Antibody variants against a streptococcal thioesterase domain-containing protein

Target sequence: MTTEVTESALNYYGNAHGGYLFTLCDQMAGIMARSTGVDAVTLQANVNYLKAGHLGDRLTIEGTFLHKGRKAQLIEVTARNQDGLLLTKVSVTMFVTS

Starting antibody Fv, numbered sequentially along each chain: VH: QVQLTESGPGLVAPSQSLSITCTVSGFSLTSYQLHWVRQPPGKGLEWLVVILGKGKKFYNSALKSRLSISKDNSKSQVFLKMNSLQTDDTAMYYCARERAMDYWGQGTTLTVSS VL: DIELTQSPATLSVTPGDSVSLSCRASQSVSSYLHWYQQKSHESPRLLIKYADILESGIPSRFSGSGSGTDFTLSINSVETEDFGMYFCQQSYGNSYTFGGGTKLEIK

Here is the predicted structure of the unmutated complex.
Amino acid sequence: MTTEVTESALNYYGNAHGGYLFTLCDQMAGIMARSTGVDAVTLQANVNYLKAGHLGDRLTIEGTFLHKGRKAQLIEVTARNQDGLLLTKVSVTMFVTS
Amino acid sequence: QVQLTESGPGLVAPSQSLSITCTVSGFSLTSYQLHWVRQPPGKGLEWLVVILGKGKKFYNSALKSRLSISKDNSKSQVFLKMNSLQTDDTAMYYCARERAMDYWGQGTTLTVSS
Amino acid sequence: DIELTQSPATLSVTPGDSVSLSCRASQSVSSYLHWYQQKSHESPRLLIKYADILESGIPSRFSGSGSGTDFTLSINSVETEDFGMYFCQQSYGNSYTFGGGTKLEIK
């Protein structure tokens, strides 16, 4: 999944808002969970904000399954800028509801 | 293949305006930011201006009053205008792509002389 | 405005030597510091991006380090094609600045 950092995504200091980066990563986890044919909601997430994103950055959001259980899925999600710089890393536990 | 090519007038008299064009290929100006950077003969690099993919612009504060940048996304062209030229504006003018400037044009020489 | 100070201004070495070039920022640029090589009559060439990431196609004898205000470009075993100018450039936010350059020349 790719997206661009726009002005509405900026925090007070002019950087991409942490909540914006987290939301993109959580959305990716949801998409990945649903791609396995289930309904799921986020149960837990741990986020590390490593580098600032800036206006005009093109972000790549990628997820990897660490565990694909019947009731729980564990997904690692990364946000990188156009140059491959790792900005944010999230570990997401999805709870299967279907 | 990513390519950038600058074109300009070469020689301009003092007090006139510079107009130079960067023509790009291999990528879209709607997604990539483009810079103008100059280098006087035998001297270092000076950043002038950037235009972002969505059209937002940021200028070197010392030169802002004399600079304008625009682009035509459909023609893959970025335009630099600099007013009130003086002899110390003599330089090689480059366009370059992205925040870490990964691709540069070959440059176009501007000489400001009577 | 963020100023970048490069030192030394000139560095004279023999091929095979290992060298370090310094770039100091007047305020923190985080990791948003890039290094360029420029040979005579050529456009600048990106070597290192974001302080320590080697650009694709650049020889592994080049490396970068640092964060905040102090940055170093290292060349392990200088080769004859490495002589030329080296510039640092900051890109923190949407402010852009080049350092004054370091000339790497043959002794």

All structures and outcomes here were computed, and none was measured experimentally.

1. Let's talk about heavy Arg99 to Lys (CDR-H3) with light Tyr50 to Glu (CDR-L2). Predicted binding was about level with the reference, meaning the best design so far, here the starting antibody. Neither could be placed reliably on the target, and the replacements were dropped.

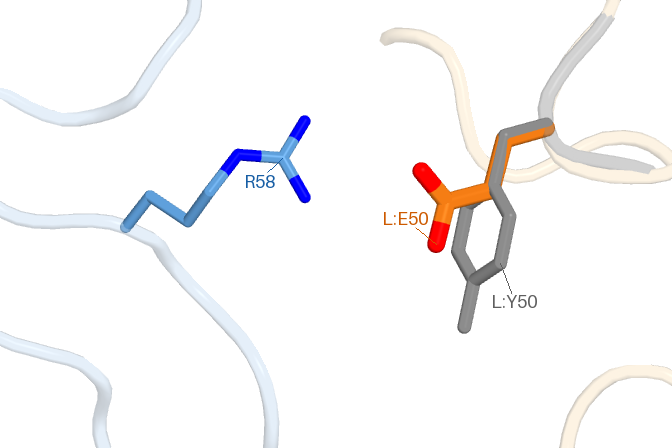
Light Tyr50 to Glu with target Arg58, the old binder overlaid on the new pose (old side chain gray, new orange, target residues blue). In every panel, a dashed line is a polar contact in that particular model; the discussion ignores those that don't recur across predictions.

2. What heavy Lys54 to His (CDR-H2) with light Lys49 to Asn (framework) did to predicted binding was reduce it. Two positive charges were removed, but with the pose still uncertain, no contact could account for the decline.

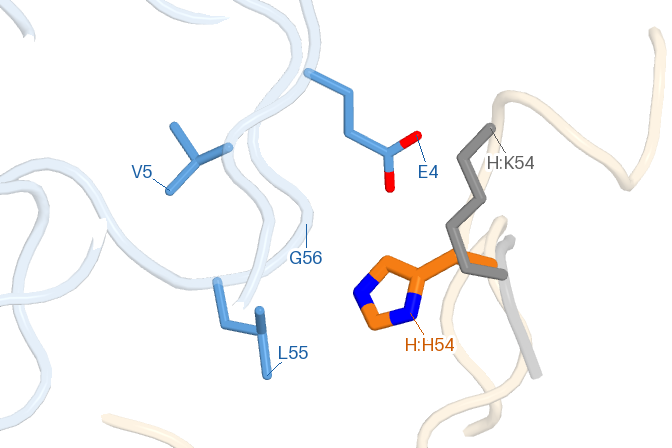
Heavy Lys54 to His with target Glu4, Val5, Leu55 and Gly56.

3. Predicted affinity after light Ser31 to Phe and Tyr32 to Leu (CDR-L1), plus light Lys49 to Asp: reduced. A greasier loop and a reversed framework charge produced no dependable binding mode.

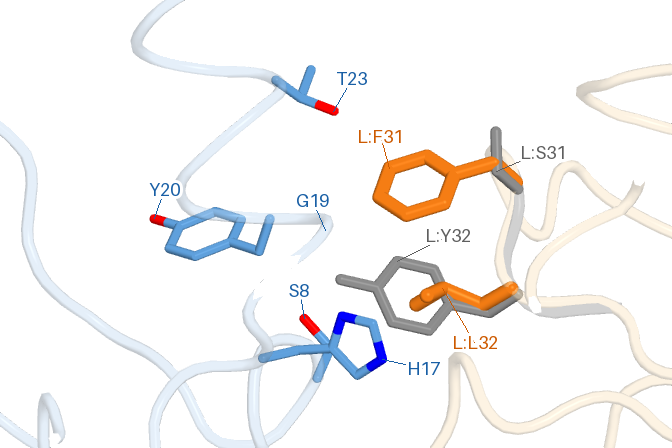
Light Tyr32 to Leu and Ser31 to Phe with target Ser8, His17, Tyr20 and Thr23, the old binder overlaid on the new pose.

4. Here's the takeaway for heavy Ser31 to Thr (CDR-H1) with heavy Glu98 to Ala (CDR-H3): modelled binding deteriorated. Removing the CDR-H3 acid in this pairing left the antibody's placement unresolved.

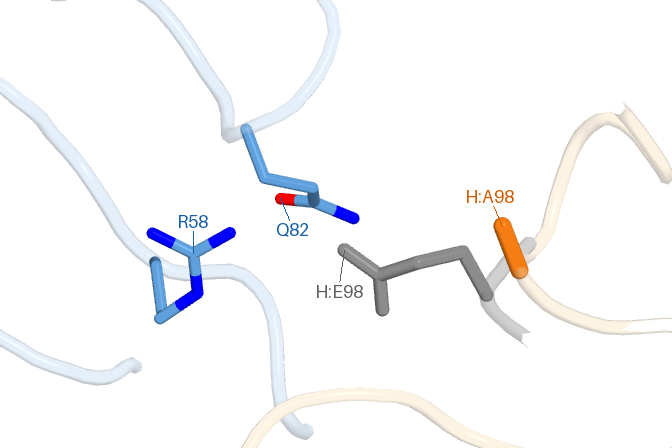
Heavy Glu98 to Ala with target Arg58 and Gln82.

5. The light Tyr32 to Val variant was predicted to bind worse than the reference. A small branched side chain replaced an aromatic ring, but neither model offered trustworthy contacts to compare.

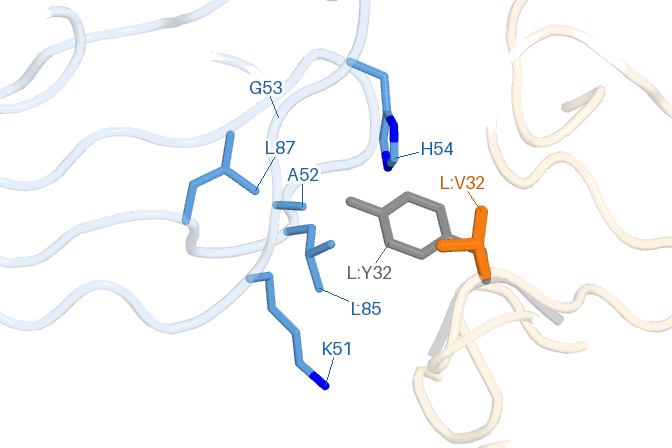
Light Tyr32 to Val with target Lys51, Ala52, His54 and Leu85.

6. Following heavy Tyr32 to Ile (CDR-H1), light Tyr50 to Arg and light Asn94 to Phe (CDR-L3), the target was expected to be bound less well. The docking stayed ambiguous, leaving the cause open.

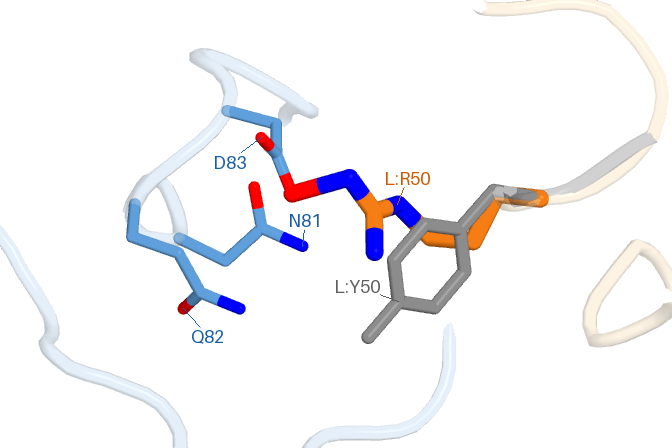
Light Tyr50 to Arg with target Asn81, Gln82 and Asp83, the old binder overlaid on the new pose.

7. Let's talk about light Ser31 to Val, Tyr50 to Asp and Asn94 to Thr. Together they hurt predicted binding. Again there was no settled interface to interpret, and the starting antibody remained the reference.

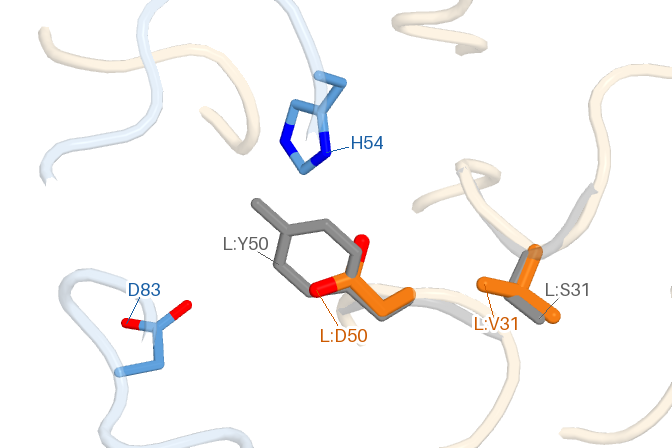
Light Tyr50 to Asp and Ser31 to Val with target His54 and Asp83, the old binder overlaid on the new pose.

8. What heavy Tyr32 to Asp, Lys54 to Phe and Glu98 to Tyr did to predicted binding was improve it greatly. A well-defined pose appeared. Heavy Asp32 formed a salt bridge with Arg58 on a target strand, while heavy Tyr98 hydrogen-bonded to that arginine and rested against target Gln82. Heavy Phe54 lay against target Glu4, Thr6, Glu7 and Leu55, with a backbone hydrogen bond to Glu4. Charge pairing and broad aromatic contact plausibly worked together, though this candidate could not separate their contributions. It became the reference.

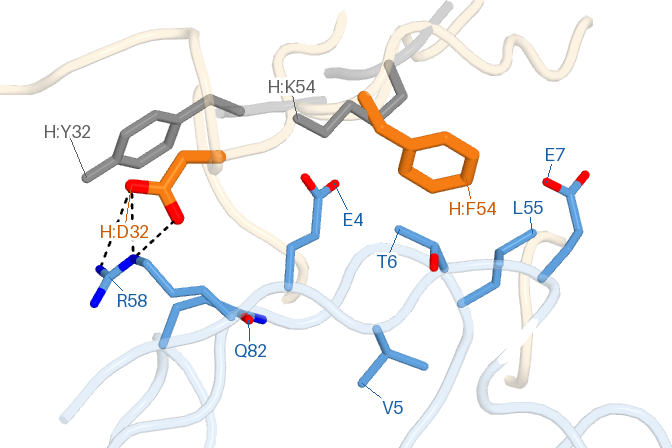
Heavy Lys54 to Phe and Tyr32 to Asp with target Glu4, Thr6, Glu7, Leu55, Arg58 and Gln82.

9. Predicted affinity after heavy Ser31 to Asp and Asp32 to Tyr: sharply reduced. Heavy Ser31 had only grazed the target, whereas Asp31 took over the salt bridge to target Arg58 and added a backbone hydrogen bond. The restored heavy Tyr32 leaned on target Arg58 and Gln82. However, hydrogen bonds from heavy Tyr98 to target Arg58 and from light Tyr32 to target His54 disappeared. Moving the acid one position apparently kept the charge pairing while disturbing the wider network, so the pair was discarded.

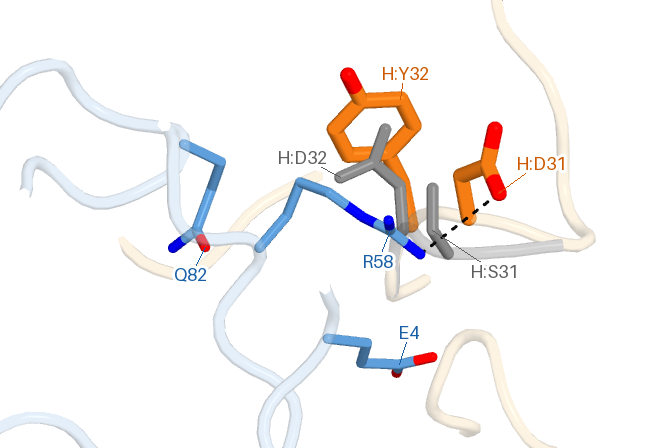
Heavy Ser31 to Asp and Asp32 to Tyr with target Glu4, Arg58 and Gln82.

10. Here's the takeaway for heavy Tyr98 to Glu: modelled binding deteriorated badly. This lone reversion gave up the hydrogen bond to target Arg58 and the packing against target Gln82, and the pose became unreliable. Glutamate might seem a natural partner for arginine, but the site probably needed the ring's bulk and the hydroxyl's reach. Tyrosine stayed.

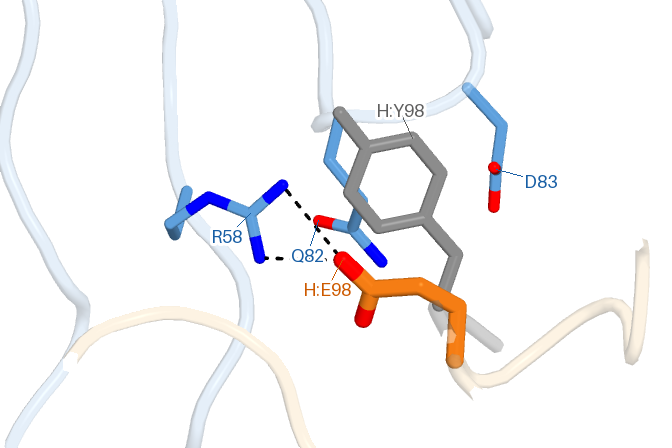
Heavy Tyr98 to Glu with target Arg58, Gln82 and Asp83.

11. The variant with light Ile53 to Met (CDR-L2) and Tyr92 to Asp (CDR-L3) was predicted to bind better. Light Ile53 had scarcely reached Leu85 in a target loop, and the longer, flexible methionine settled against it. Light Tyr92 had lacked a consistent contact, while Asp92 hydrogen-bonded to target His54, a partner that light Tyr32 stopped hydrogen-bonding to. Heavy Ala100 also gained contact with target Asp83, and light Asn94 bonded to the backbone of target Leu55. Either replacement could have driven the gain, and both were carried forward.

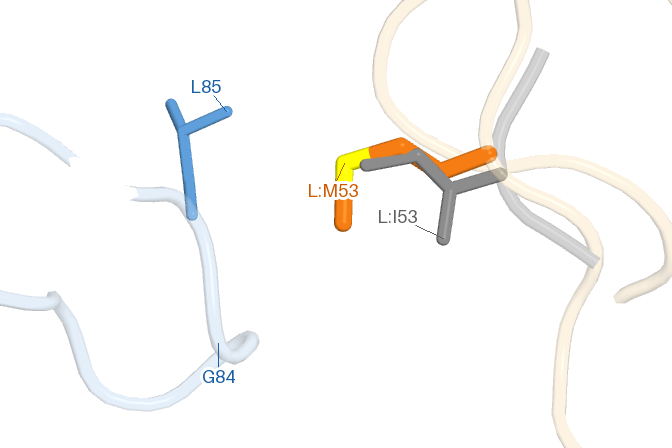
Light Ile53 to Met with target Gly84 and Leu85.

12. Following light Tyr32 to Val, the target was expected to be bound better than by the reference. The tyrosine had packed against target His54 and hydrogen-bonded to the backbone of target Ala52, whereas valine merely brushed His54. Hydrogen bonds from light Ser31 to target Lys51 and from light Asn94 to target Leu55 were also lost, so the contacts did not explain the gain. The same replacement had hurt in candidate 5, which suggested that its effect depended on the surrounding interface. This became the reference.

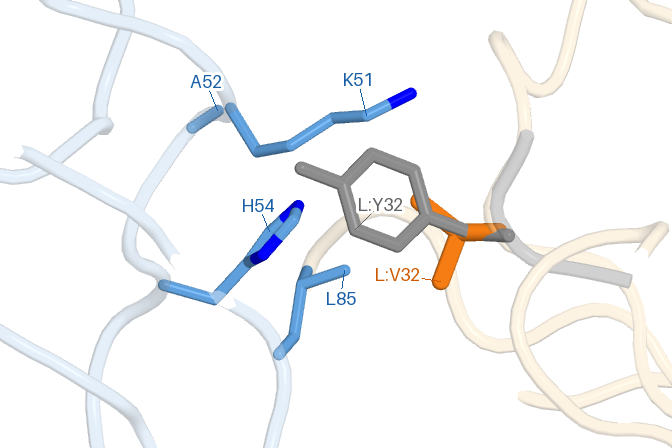
Light Tyr32 to Val with target Lys51, Ala52, His54 and Leu85.

13. Let's talk about heavy Phe54 to Asp, heavy Tyr98 to Glu and light Asp92 to Tyr. They hurt predicted binding severely. The old residues had engaged target Glu4, Thr6, Leu55, Arg58, Gln82 and His54, and the candidate had no credible pose. An aspartate near target Glu4 may have been repelled, but Glu98 alone had been very damaging in candidate 10, so the other two could not be judged separately. None was kept.

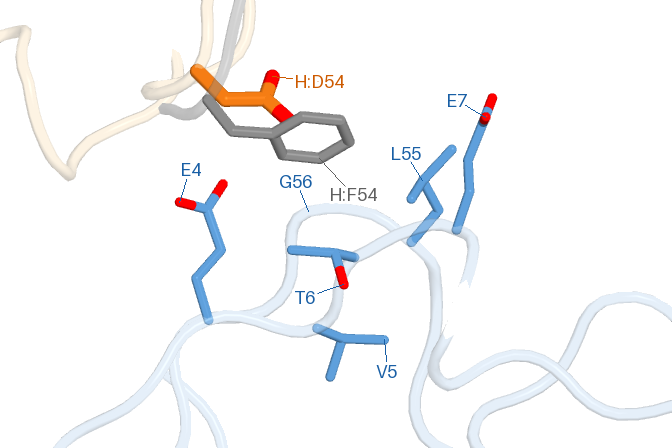
Heavy Phe54 to Asp with target Glu4, Thr6, Glu7 and Leu55.

14. What heavy Ala100 to Gln (CDR-H3) with light Tyr50 to Lys did to predicted binding was reduce it drastically. Heavy Ala100 had sat against target Asp83, with a backbone hydrogen bond to it. Light Tyr50 had hydrogen-bonded to target Asn81 and Asp83 while packing against Asp83 and Leu85. No reliable pose survived. Glutamine may have crowded the loop, or lysine, despite its complementary charge, may have been a poor substitute for the ring. Both were rejected.

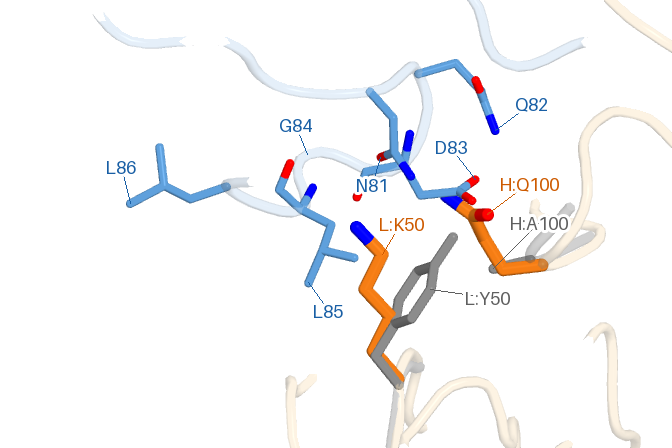
Light Tyr50 to Lys and heavy Ala100 to Gln with target Asn81, Asp83 and Leu85, the variant overlaid on the earlier design's pose.

15. Predicted affinity after heavy Tyr98 to Leu and light Met53 to Leu: reduced. Heavy Leu98 still touched target Gln82 but had no hydroxyl to bond with target Arg58. Light Leu53, like the original isoleucine, hardly reached target Leu85. Either loss could have mattered, and the reference stood.

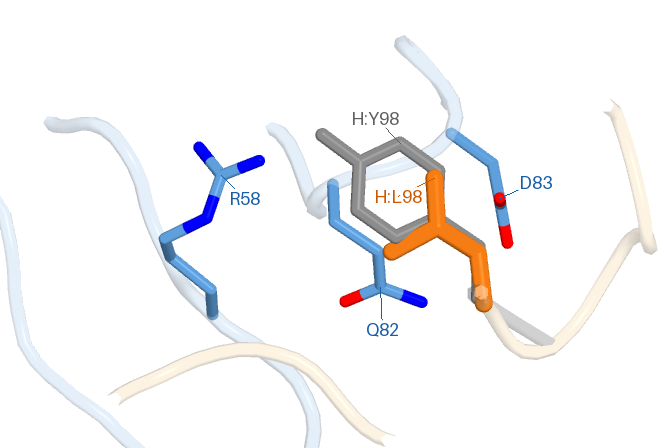
Heavy Tyr98 to Leu with target Arg58, Gln82 and Asp83.

The best design overall was candidate 12, predicted to bind far better than the start. It carried heavy Asp32, Phe54 and Tyr98 with light Val32, Met53 and Asp92.

Final sequence: VH: QVQLTESGPGLVAPSQSLSITCTVSGFSLTSDQLHWVRQPPGKGLEWLVVILGFGKKFYNSALKSRLSISKDNSKSQVFLKMNSLQTDDTAMYYCARYRAMDYWGQGTTLTVSS VL: DIELTQSPATLSVTPGDSVSLSCRASQSVSSVLHWYQQKSHESPRLLIKYADMLESGIPSRFSGSGSGTDFTLSINSVETEDFGMYFCQQSDGNSYTFGGGTKLEIK

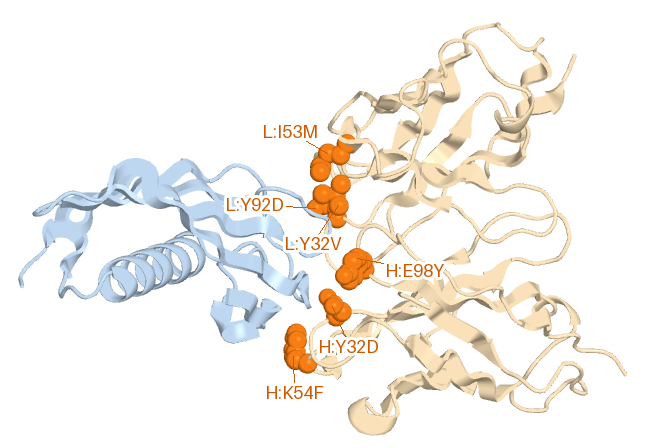
The final complex, with the target pale blue, the binder pale orange and side chains that differ from the start as orange spheres.

For this target, the predictions favored an acid at heavy 32 and a tyrosine at heavy 98, both engaging target Arg58, with an aromatic ring at heavy 54 covering target Glu4, Thr6 and Leu55. Unchanged residues supported these: heavy Leu52 and Phe58 flanked target Leu55, while heavy Lys56 and Arg99 formed salt bridges with target Glu7 and Asp57, respectively.

Around target Asp83, the models favored keeping the small heavy Ala100, light Lys49 and the aromatic, hydrogen-bonding light Tyr50. They also favored a long hydrophobic side chain at light 53 for target Leu85, an acid at light 92 for target His54 and, once that interface existed, valine at light 32.

The clearest thing to avoid was glutamate at heavy 98. On the weaker evidence of combined replacements, the predictions also disfavored shifting the acid from heavy 32 to 31, putting charged residues in place of the rings at heavy 54 or light 50, enlarging heavy 100, and using leucine at heavy 98 and light 53.